# Editing a nanobody against TVNIR_3317

The starting design is a 115-residue nanobody against the bacterial UPF0225 protein TVNIR_3317. Its CDR2 and CDR3 loops form backbone hydrogen bonds with separate stretches of the target, while a CDR2 phenylalanine sits in a largely aromatic pocket. Nobody has measured binding here: every structure and outcome is a computed prediction.

Target: MSKREKHGGGAGEACPCGSGTAREACCGRYLDGEAAAPTAEALMRSRYSAFVEGRREYLLRTWAEETRPDVLELDPGQRWLGLSIRATSAGGVADDVGEVEFVARSRVGGRGLRLHERSRFRRVDGQWFYVDGSFPGKRLA

Starting nanobody: QLQLVESGGGLVQAGGSMRLSCAASRNIYNYYMGWHRQAPGKQRELVAKIVTFGSSYADSVKGRFTISRDNTKNTVYLQMNSLKVEDTAVYYCAASRDYPYDEYWGQGTQVTVSS

Backbone model:
Amino acid sequence: MSKREKHGGGAGEACPCGSGTAREACCGRYLDGEAAAPTAEALMRSRYSAFVEGRREYLLRTWAEETRPDVLELDPGQRWLGLSIRATSAGGVADDVGEVEFVARSRVGGRGLRLHERSRFRRVDGQWFYVDGSFPGKRLA
Amino acid sequence: QLQLVESGGGLVQAGGSMRLSCAASRNIYNYYMGWHRQAPGKQRELVAKIVTFGSSYADSVKGRFTISRDNTKNTVYLQMNSLKVEDTAVYYCAASRDYPYDEYWGQGTQVTVSS
């Protein structure tokens, strides 16, 4: 039998998304195909966890068709340090659109990287998809 | 206002490698950066793009091209390996603050792959 590759959060460990819940009771449910993420925030958290775990196919499968790339590659040398959800707009269980503003931190080659993005999501046939993103607007001092 | 200048193009034999560079006139930390190409008689096509948590590629360059960036130098690279005659094109650097769009464009650099 093939050996399962481990990329961080495992059975019984905290979810990589930083929710404070075990992986198997959080993003693991969505990553493992047991359920669809019920909200835009849940999808965002699960996509972060997918990136931590190298789950490329999950990222593509949850990407809106009109913005989905042909090929996605992840950097195996990138070490993820955490996710912080900063705000949400709509994206609840009764909504069909939503926005999630987040900060994700990582390290590559000894340098810290900080991604601050506002991502938009759309629900189609009961499933949430990542559509597009933007860097937050101008910040005044 | 963001200006992009490509360099590194030229003539290369099939099977060879080449690295393109794109120098930006300001910090690129908050831009989605990418590379497009246009072969003679063809429509311009996306080749590679830095996305939220990774890099995306056209199927035609899968496993052969790698996009990367150095934010301290305001520079984006396209490493092209195992080049084919079909990779002959003008290559353009592009940028936007909004994925998946492209707002700012360089003037292009010619890559010619000879058999």

Numbering is sequential along each chain, and all edits are to the nanobody.

## Ser55 to Thr

What does threonine in place of Ser55 do to affinity? Predicted affinity falls sharply. The nanobody sits differently, and this CDR2 position trades its backbone bond with target Glu73 for bonds to target Tyr130 and Gly133.

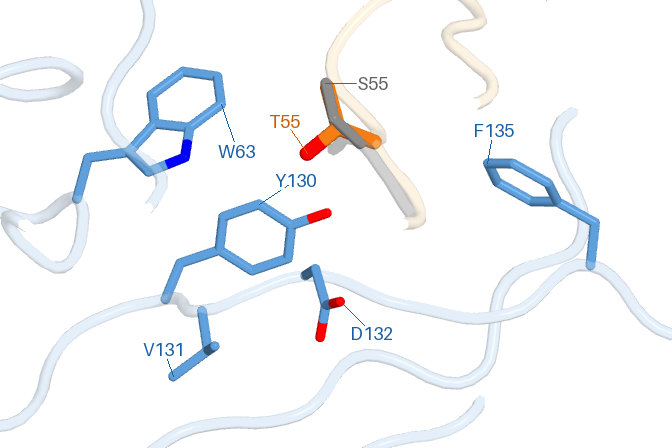
Thr55 (orange) replaces serine (gray, overlaid on the new pose) near target Tyr130 and Asp132 (blue). Throughout, dashed lines are the polar contacts of just the one model drawn; only those that persist from model to model count as bonds in the text.

## Tyr29 to Asp, Arg97 to Thr

How do aspartate in place of Tyr29 and threonine in place of Arg97 affect the favourability of binding? In the model, it plunges. The original residues, in CDR1 and CDR3, hydrogen-bond to the target backbone at Arg114, Phe135 and Pro136; the variant cannot be placed reliably.

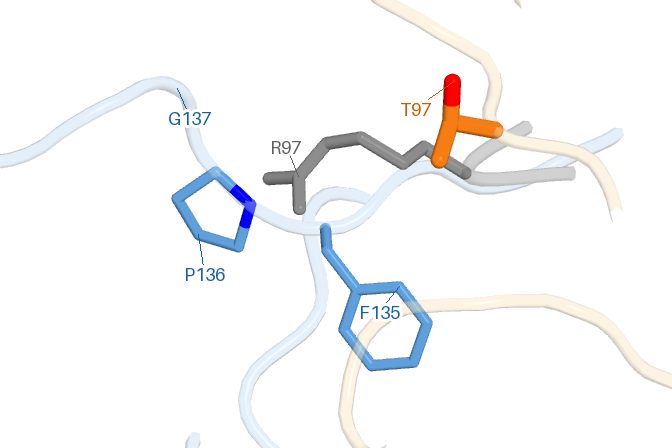
Thr97, overlaid on the earlier pose, beside target Phe135 and Pro136.

## Tyr29 to Glu, Ser56 to Ile, Tyr101 to Lys

Do glutamate in place of Tyr29, isoleucine in place of Ser56 and lysine in place of Tyr101 sacrifice strength? No, predicted strength improves, and all three carry forward. Ile56 keeps serine's contact with target Pro69 and adds target Leu72. Glu29 loses the bond to target Arg114, and position 101 remains unengaged. The added hydrophobic packing may help, though no edit is isolated.

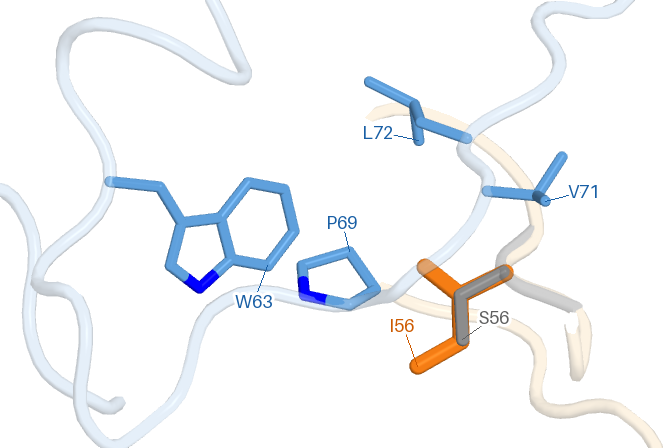
Ile56 beside target Pro69 and Leu72.

## Phe53 to Met, Tyr57 to Asn

Would methionine in place of Phe53 and asparagine in place of Tyr57 impair recognition? Yes, modelled recognition suffers. Met53 stays in the pocket but loses target Met44. Asn57 keeps the backbone bond to target Val71 but lacks the ring's packing against target Val71 and Glu73.

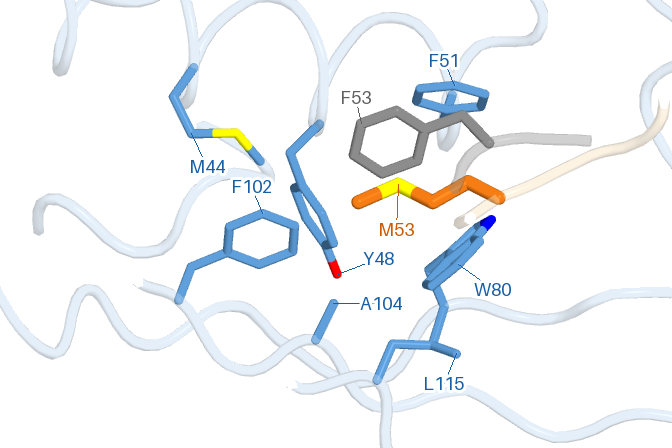
Met53 among target Tyr48, Phe51 and Trp80.

## Ser55 to Thr, revisited

How should threonine in place of Ser55 compare with the running best now? Predicted binding is comparable, and serine stays. The backbone bond to target Glu73 survives this time, suggesting that this edit's effect depends on the surrounding sequence.

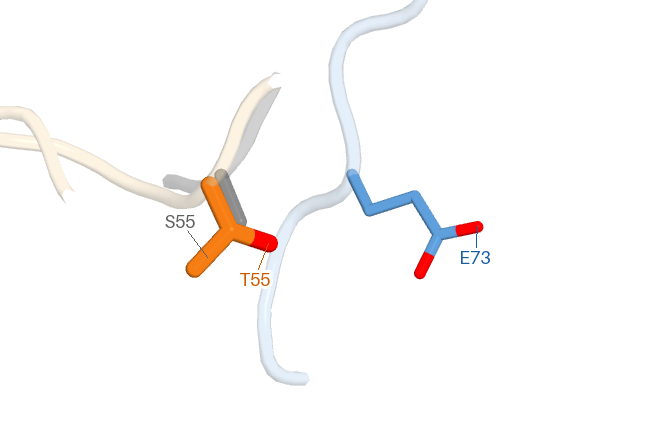
Thr55 beside target Glu73.

## Arg97 to Thr, Asp98 to Gly

Are threonine in place of Arg97 and glycine in place of Asp98 favourable? They are predicted to be strongly unfavourable. Thr97 holds its backbone bond to target Phe135 but loses target Gly137 and Arg139. Position 98 makes little contact either way, yet nanobody Tyr99 loses its bonds to target Thr67 and Gly133, perhaps because glycine loosens CDR3.

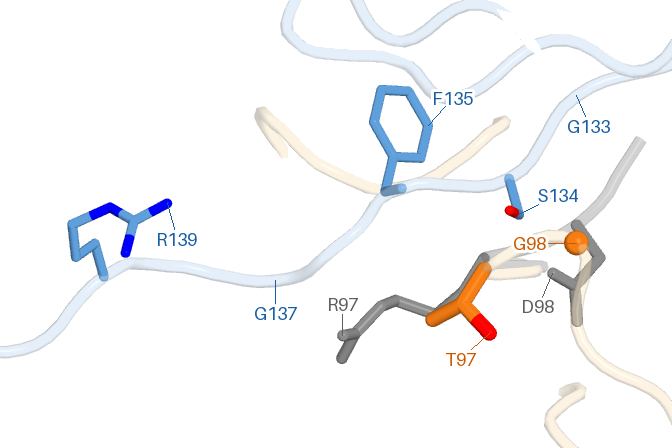
Thr97 and Gly98 near target Ser134, Phe135 and Arg139.

## Tyr99 to Gly

What happens to affinity with glycine in place of Tyr99? Computed affinity decreases. The backbone bond to target Gly133 remains, but contacts with target Trp63, Thr67, Tyr130 and Asp132 vanish from this position. Tyrosine's broad ring and hydroxyl appear to earn their place.

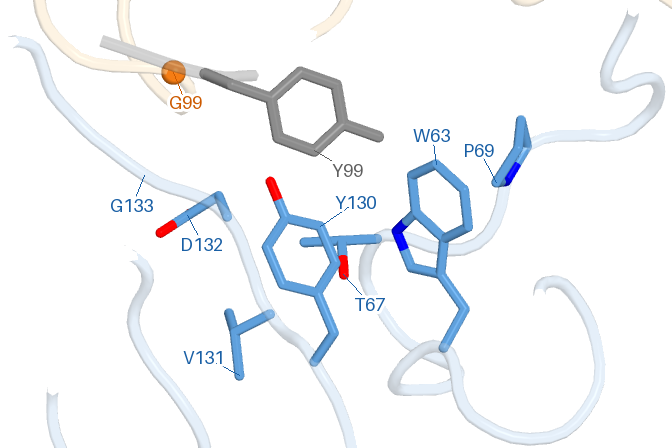
Gly99 near target Trp63, Thr67 and Tyr130.

## Tyr31 to Ile, Thr52 to Lys

How does favourability respond to isoleucine in place of Tyr31 and lysine in place of Thr52? It is predicted to drop. Ile31 in CDR1 gains contact with target Leu140, but Lys52 in CDR2 loses threonine's hydrogen bond to target Glu117. Opposite charges do not guarantee a salt bridge.

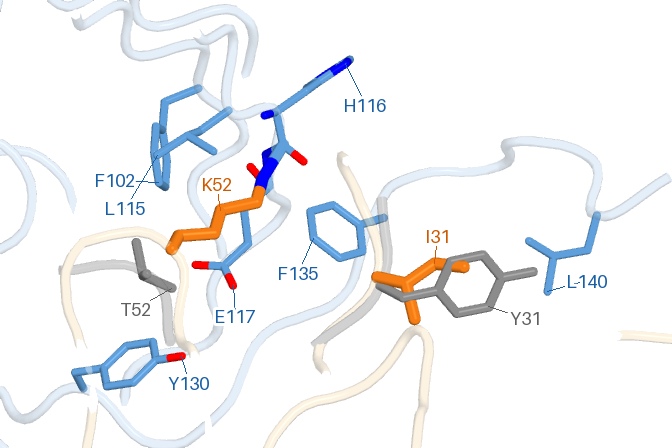
Lys52 and Ile31 with target Glu117 and Leu140.

## Asn27 to Asp, Gly54 to Ile, Tyr57 to Ser

Do aspartate in place of Asn27, isoleucine in place of Gly54 and serine in place of Tyr57 cost strength? Yes, in the model. Position 27 has no lasting contact, and Ser57 sheds tyrosine's packing. Ile54 reaches target Phe51 and Leu72, but nanobody Thr52 loses target Glu117, possibly because the added bulk displaces the loop.

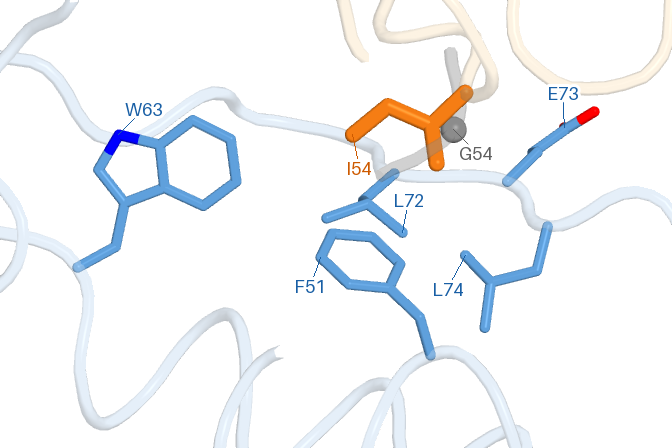
Ile54 beside target Phe51 and Leu72.

## Glu29 to Val, Tyr32 to His, Tyr57 to Ile

Would valine in place of Glu29, histidine in place of Tyr32 and isoleucine in place of Tyr57 harm recognition? Yes, the predicted damage is severe, and no dependable arrangement emerges. Glu29 only grazes the target, whereas Tyr32 bonds to target Glu117 and Tyr57 lies against target Val71, making the lost tyrosines likelier causes.

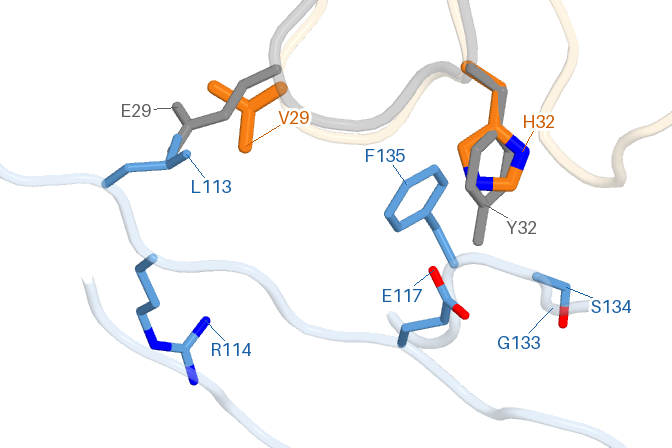
His32 and Val29 with target Arg114, Glu117 and Phe135.

## Glu29 to Asp, Ser55 to Thr, Arg97 to Thr

What should we expect from aspartate in place of Glu29, threonine in place of Ser55 and threonine in place of Arg97? Expected binding is far below the running best. The nanobody shifts, and positions 55 and 97 lose their backbone bonds to target Glu73 and Phe135.

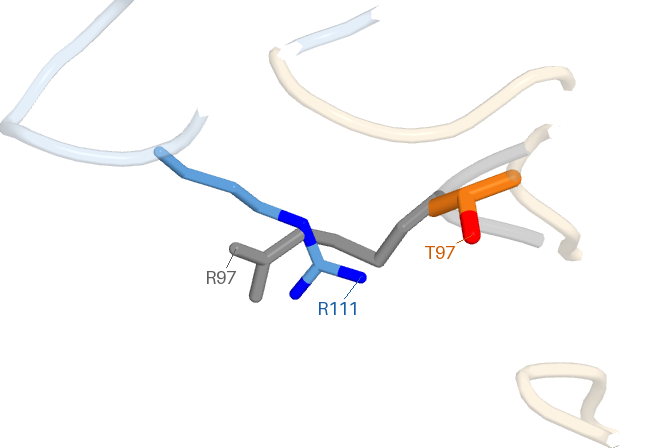
Thr97 and target Arg111, with the old binder overlaid on the new pose.

## Thr52 to Asp, Tyr99 to Gln

Do aspartate in place of Thr52 and glutamine in place of Tyr99 favour binding? The prediction is strongly unfavourable, with no trustworthy placement. Removing the ring that rests on target Trp63 while putting an acid near target Glu117 may be too much together.

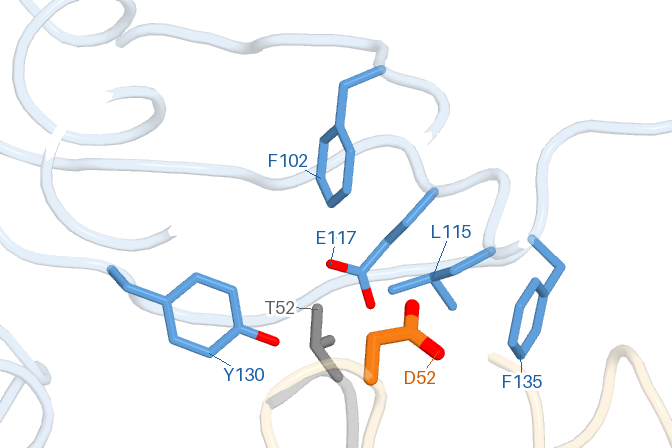
Asp52, overlaid on the earlier pose, near target Leu115 and Glu117.

## Phe53 to Tyr, Pro100 to Ala

How does affinity change with tyrosine in place of Phe53 and alanine in place of Pro100? Modelled affinity drops steeply. Tyr53 keeps only target Phe51 from the pocket and meets target Arg47 and Leu59 instead, perhaps to accommodate its hydroxyl. Ala100 loses proline's contact with target Thr67.

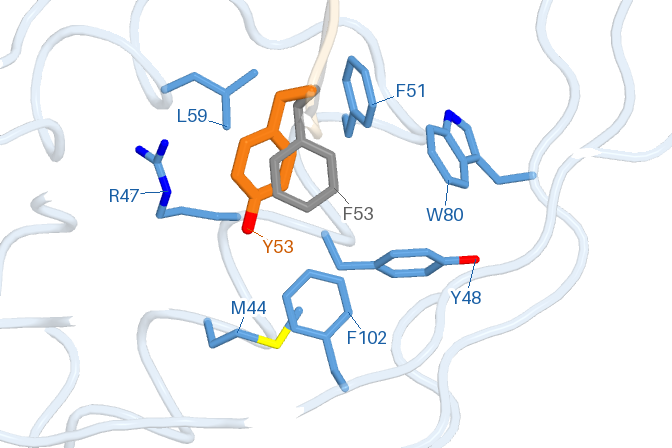
Tyr53 with target Arg47, Phe51 and Leu59.

## Tyr31 to Met, Thr52 to Val, Tyr57 to Trp

How is favourability affected by methionine in place of Tyr31, valine in place of Thr52 and tryptophan in place of Tyr57? It hardly moves in the model, so none is kept. Val52 trades the hydrogen bond to target Glu117 for packing against target Phe102 and Phe135. Met31 reaches target Leu140 and Trp57 bonds to target Glu73, so gains and losses may cancel.

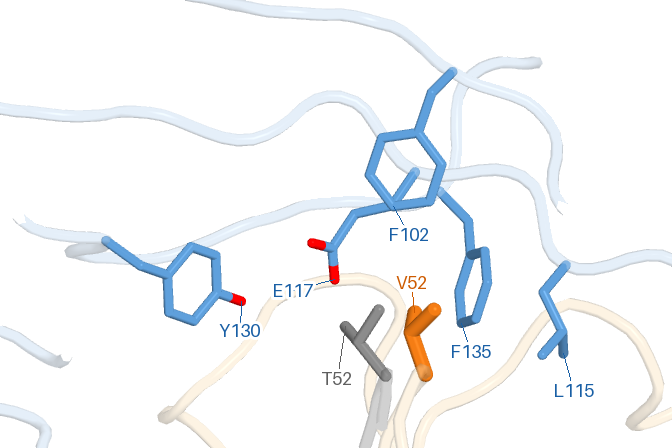
Val52 among target Phe102, Glu117 and Phe135.

## Gly54 to Met, Tyr99 to Gln

Do methionine in place of Gly54 and glutamine in place of Tyr99 sacrifice strength? Yes, predicted strength declines. Met54 settles against target Phe51, Trp63 and Leu72, but, as with Ile54, nanobody Thr52 loses target Glu117. Gln99 keeps target Asp132 and Gly133 while giving up target Trp63, Thr67 and Tyr130. Either edit could contribute.

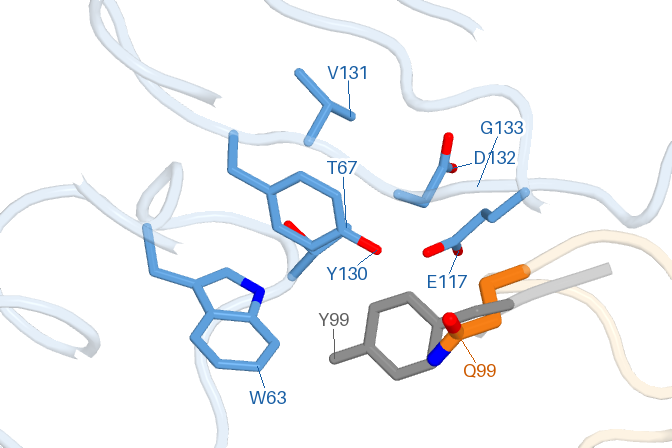
Gln99 near target Trp63, Asp132 and Gly133.

## Phe53 to Gly

Would glycine in place of Phe53 impair recognition? No, modelled recognition improves, and this becomes the running best. The ring's packing against target Met44, Tyr48, Phe51, Trp80 and Phe102 disappears, leaving only glancing touches. The contacts do not explain the gain.

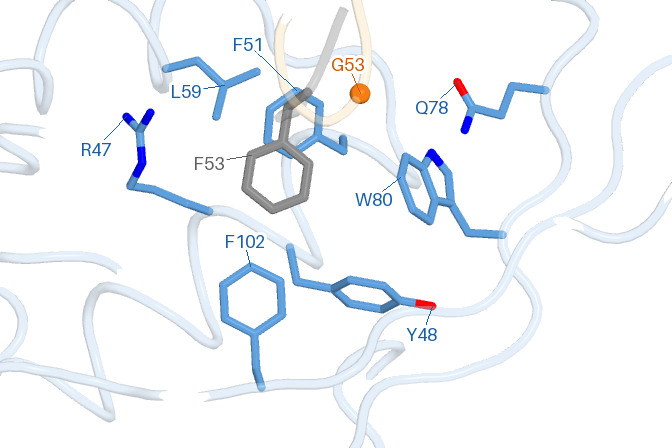
Gly53 in place of phenylalanine, with target Tyr48, Phe51 and Trp80.

## Val51 to Ile, Thr52 to Ser

How should isoleucine in place of Val51 and serine in place of Thr52 compare with the running best? Binding is expected to improve, and both carry forward. The longer Ile51 reaches target Trp63, where valine has no lasting contact, and Ser52 keeps the hydrogen bond to target Glu117 with less bulk. The new packing plausibly helps, but neither edit is tested alone.

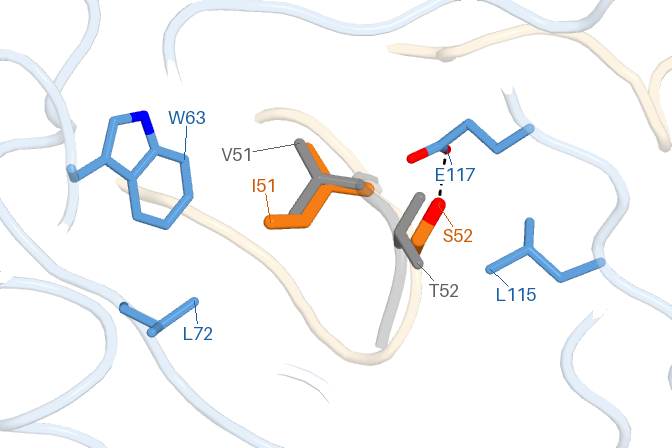
Ile51 and Ser52 with target Trp63 and Glu117.

## Ser52 to Asp, Ala58 to Val

Are aspartate in place of Ser52 and valine in place of Ala58 favourable or unfavourable? Neither; the prediction looks neutral, and they are not kept. Asp52 meets target Leu115 but swaps the bond to target Glu117 for a close approach of like charges. Position 58 only skims the target either way. New backbone bonds from nanobody Gly53 to target Asp75 and Gln78 may compensate.

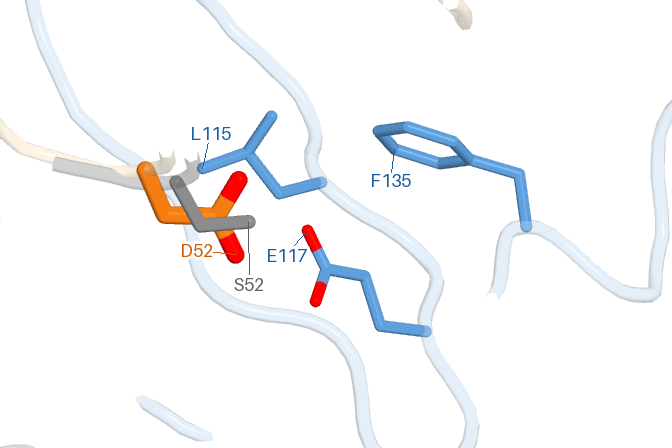
Asp52 near target Leu115, Glu117 and Phe135.

## What this target wants

The overall best carries Glu29, Ile51, Ser52, Gly53, Ile56 and Lys101. It is predicted to bind far better than the start, with a confidently modelled interface.

Final nanobody: QLQLVESGGGLVQAGGSMRLSCAASRNIENYYMGWHRQAPGKQRELVAKIISGGSIYADSVKGRFTISRDNTKNTVYLQMNSLKVEDTAVYYCAASRDYPKDEYWGQGTQVTVSS

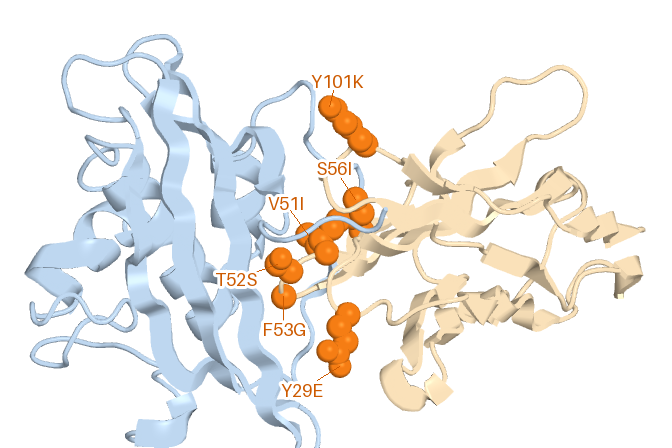
The final complex, with the target pale blue, the nanobody pale orange and the edited side chains as orange spheres.

The predictions favour a nanobody that pairs its backbone with two stretches of the target: Ser55 and Tyr57 with target Glu73 and Val71, and Arg97 and Tyr99 with target Phe135 and Gly133. Around these anchors, they favour tyrosine at 99, an aromatic ring at 57, and hydrophobic isoleucines at 51 and 56 against target Trp63 and Pro69. Nanobody Tyr32 and a small hydroxyl side chain at 52 suit target Glu117, though some combinations tolerate losing the latter bond.

Glycine is preferred at 53, even though phenylalanine makes more contact. The predictions argue against removing the ring at 99 and, on evidence from combined edits only, against bulk at 54, non-aromatic residues at 57 and threonine at 97.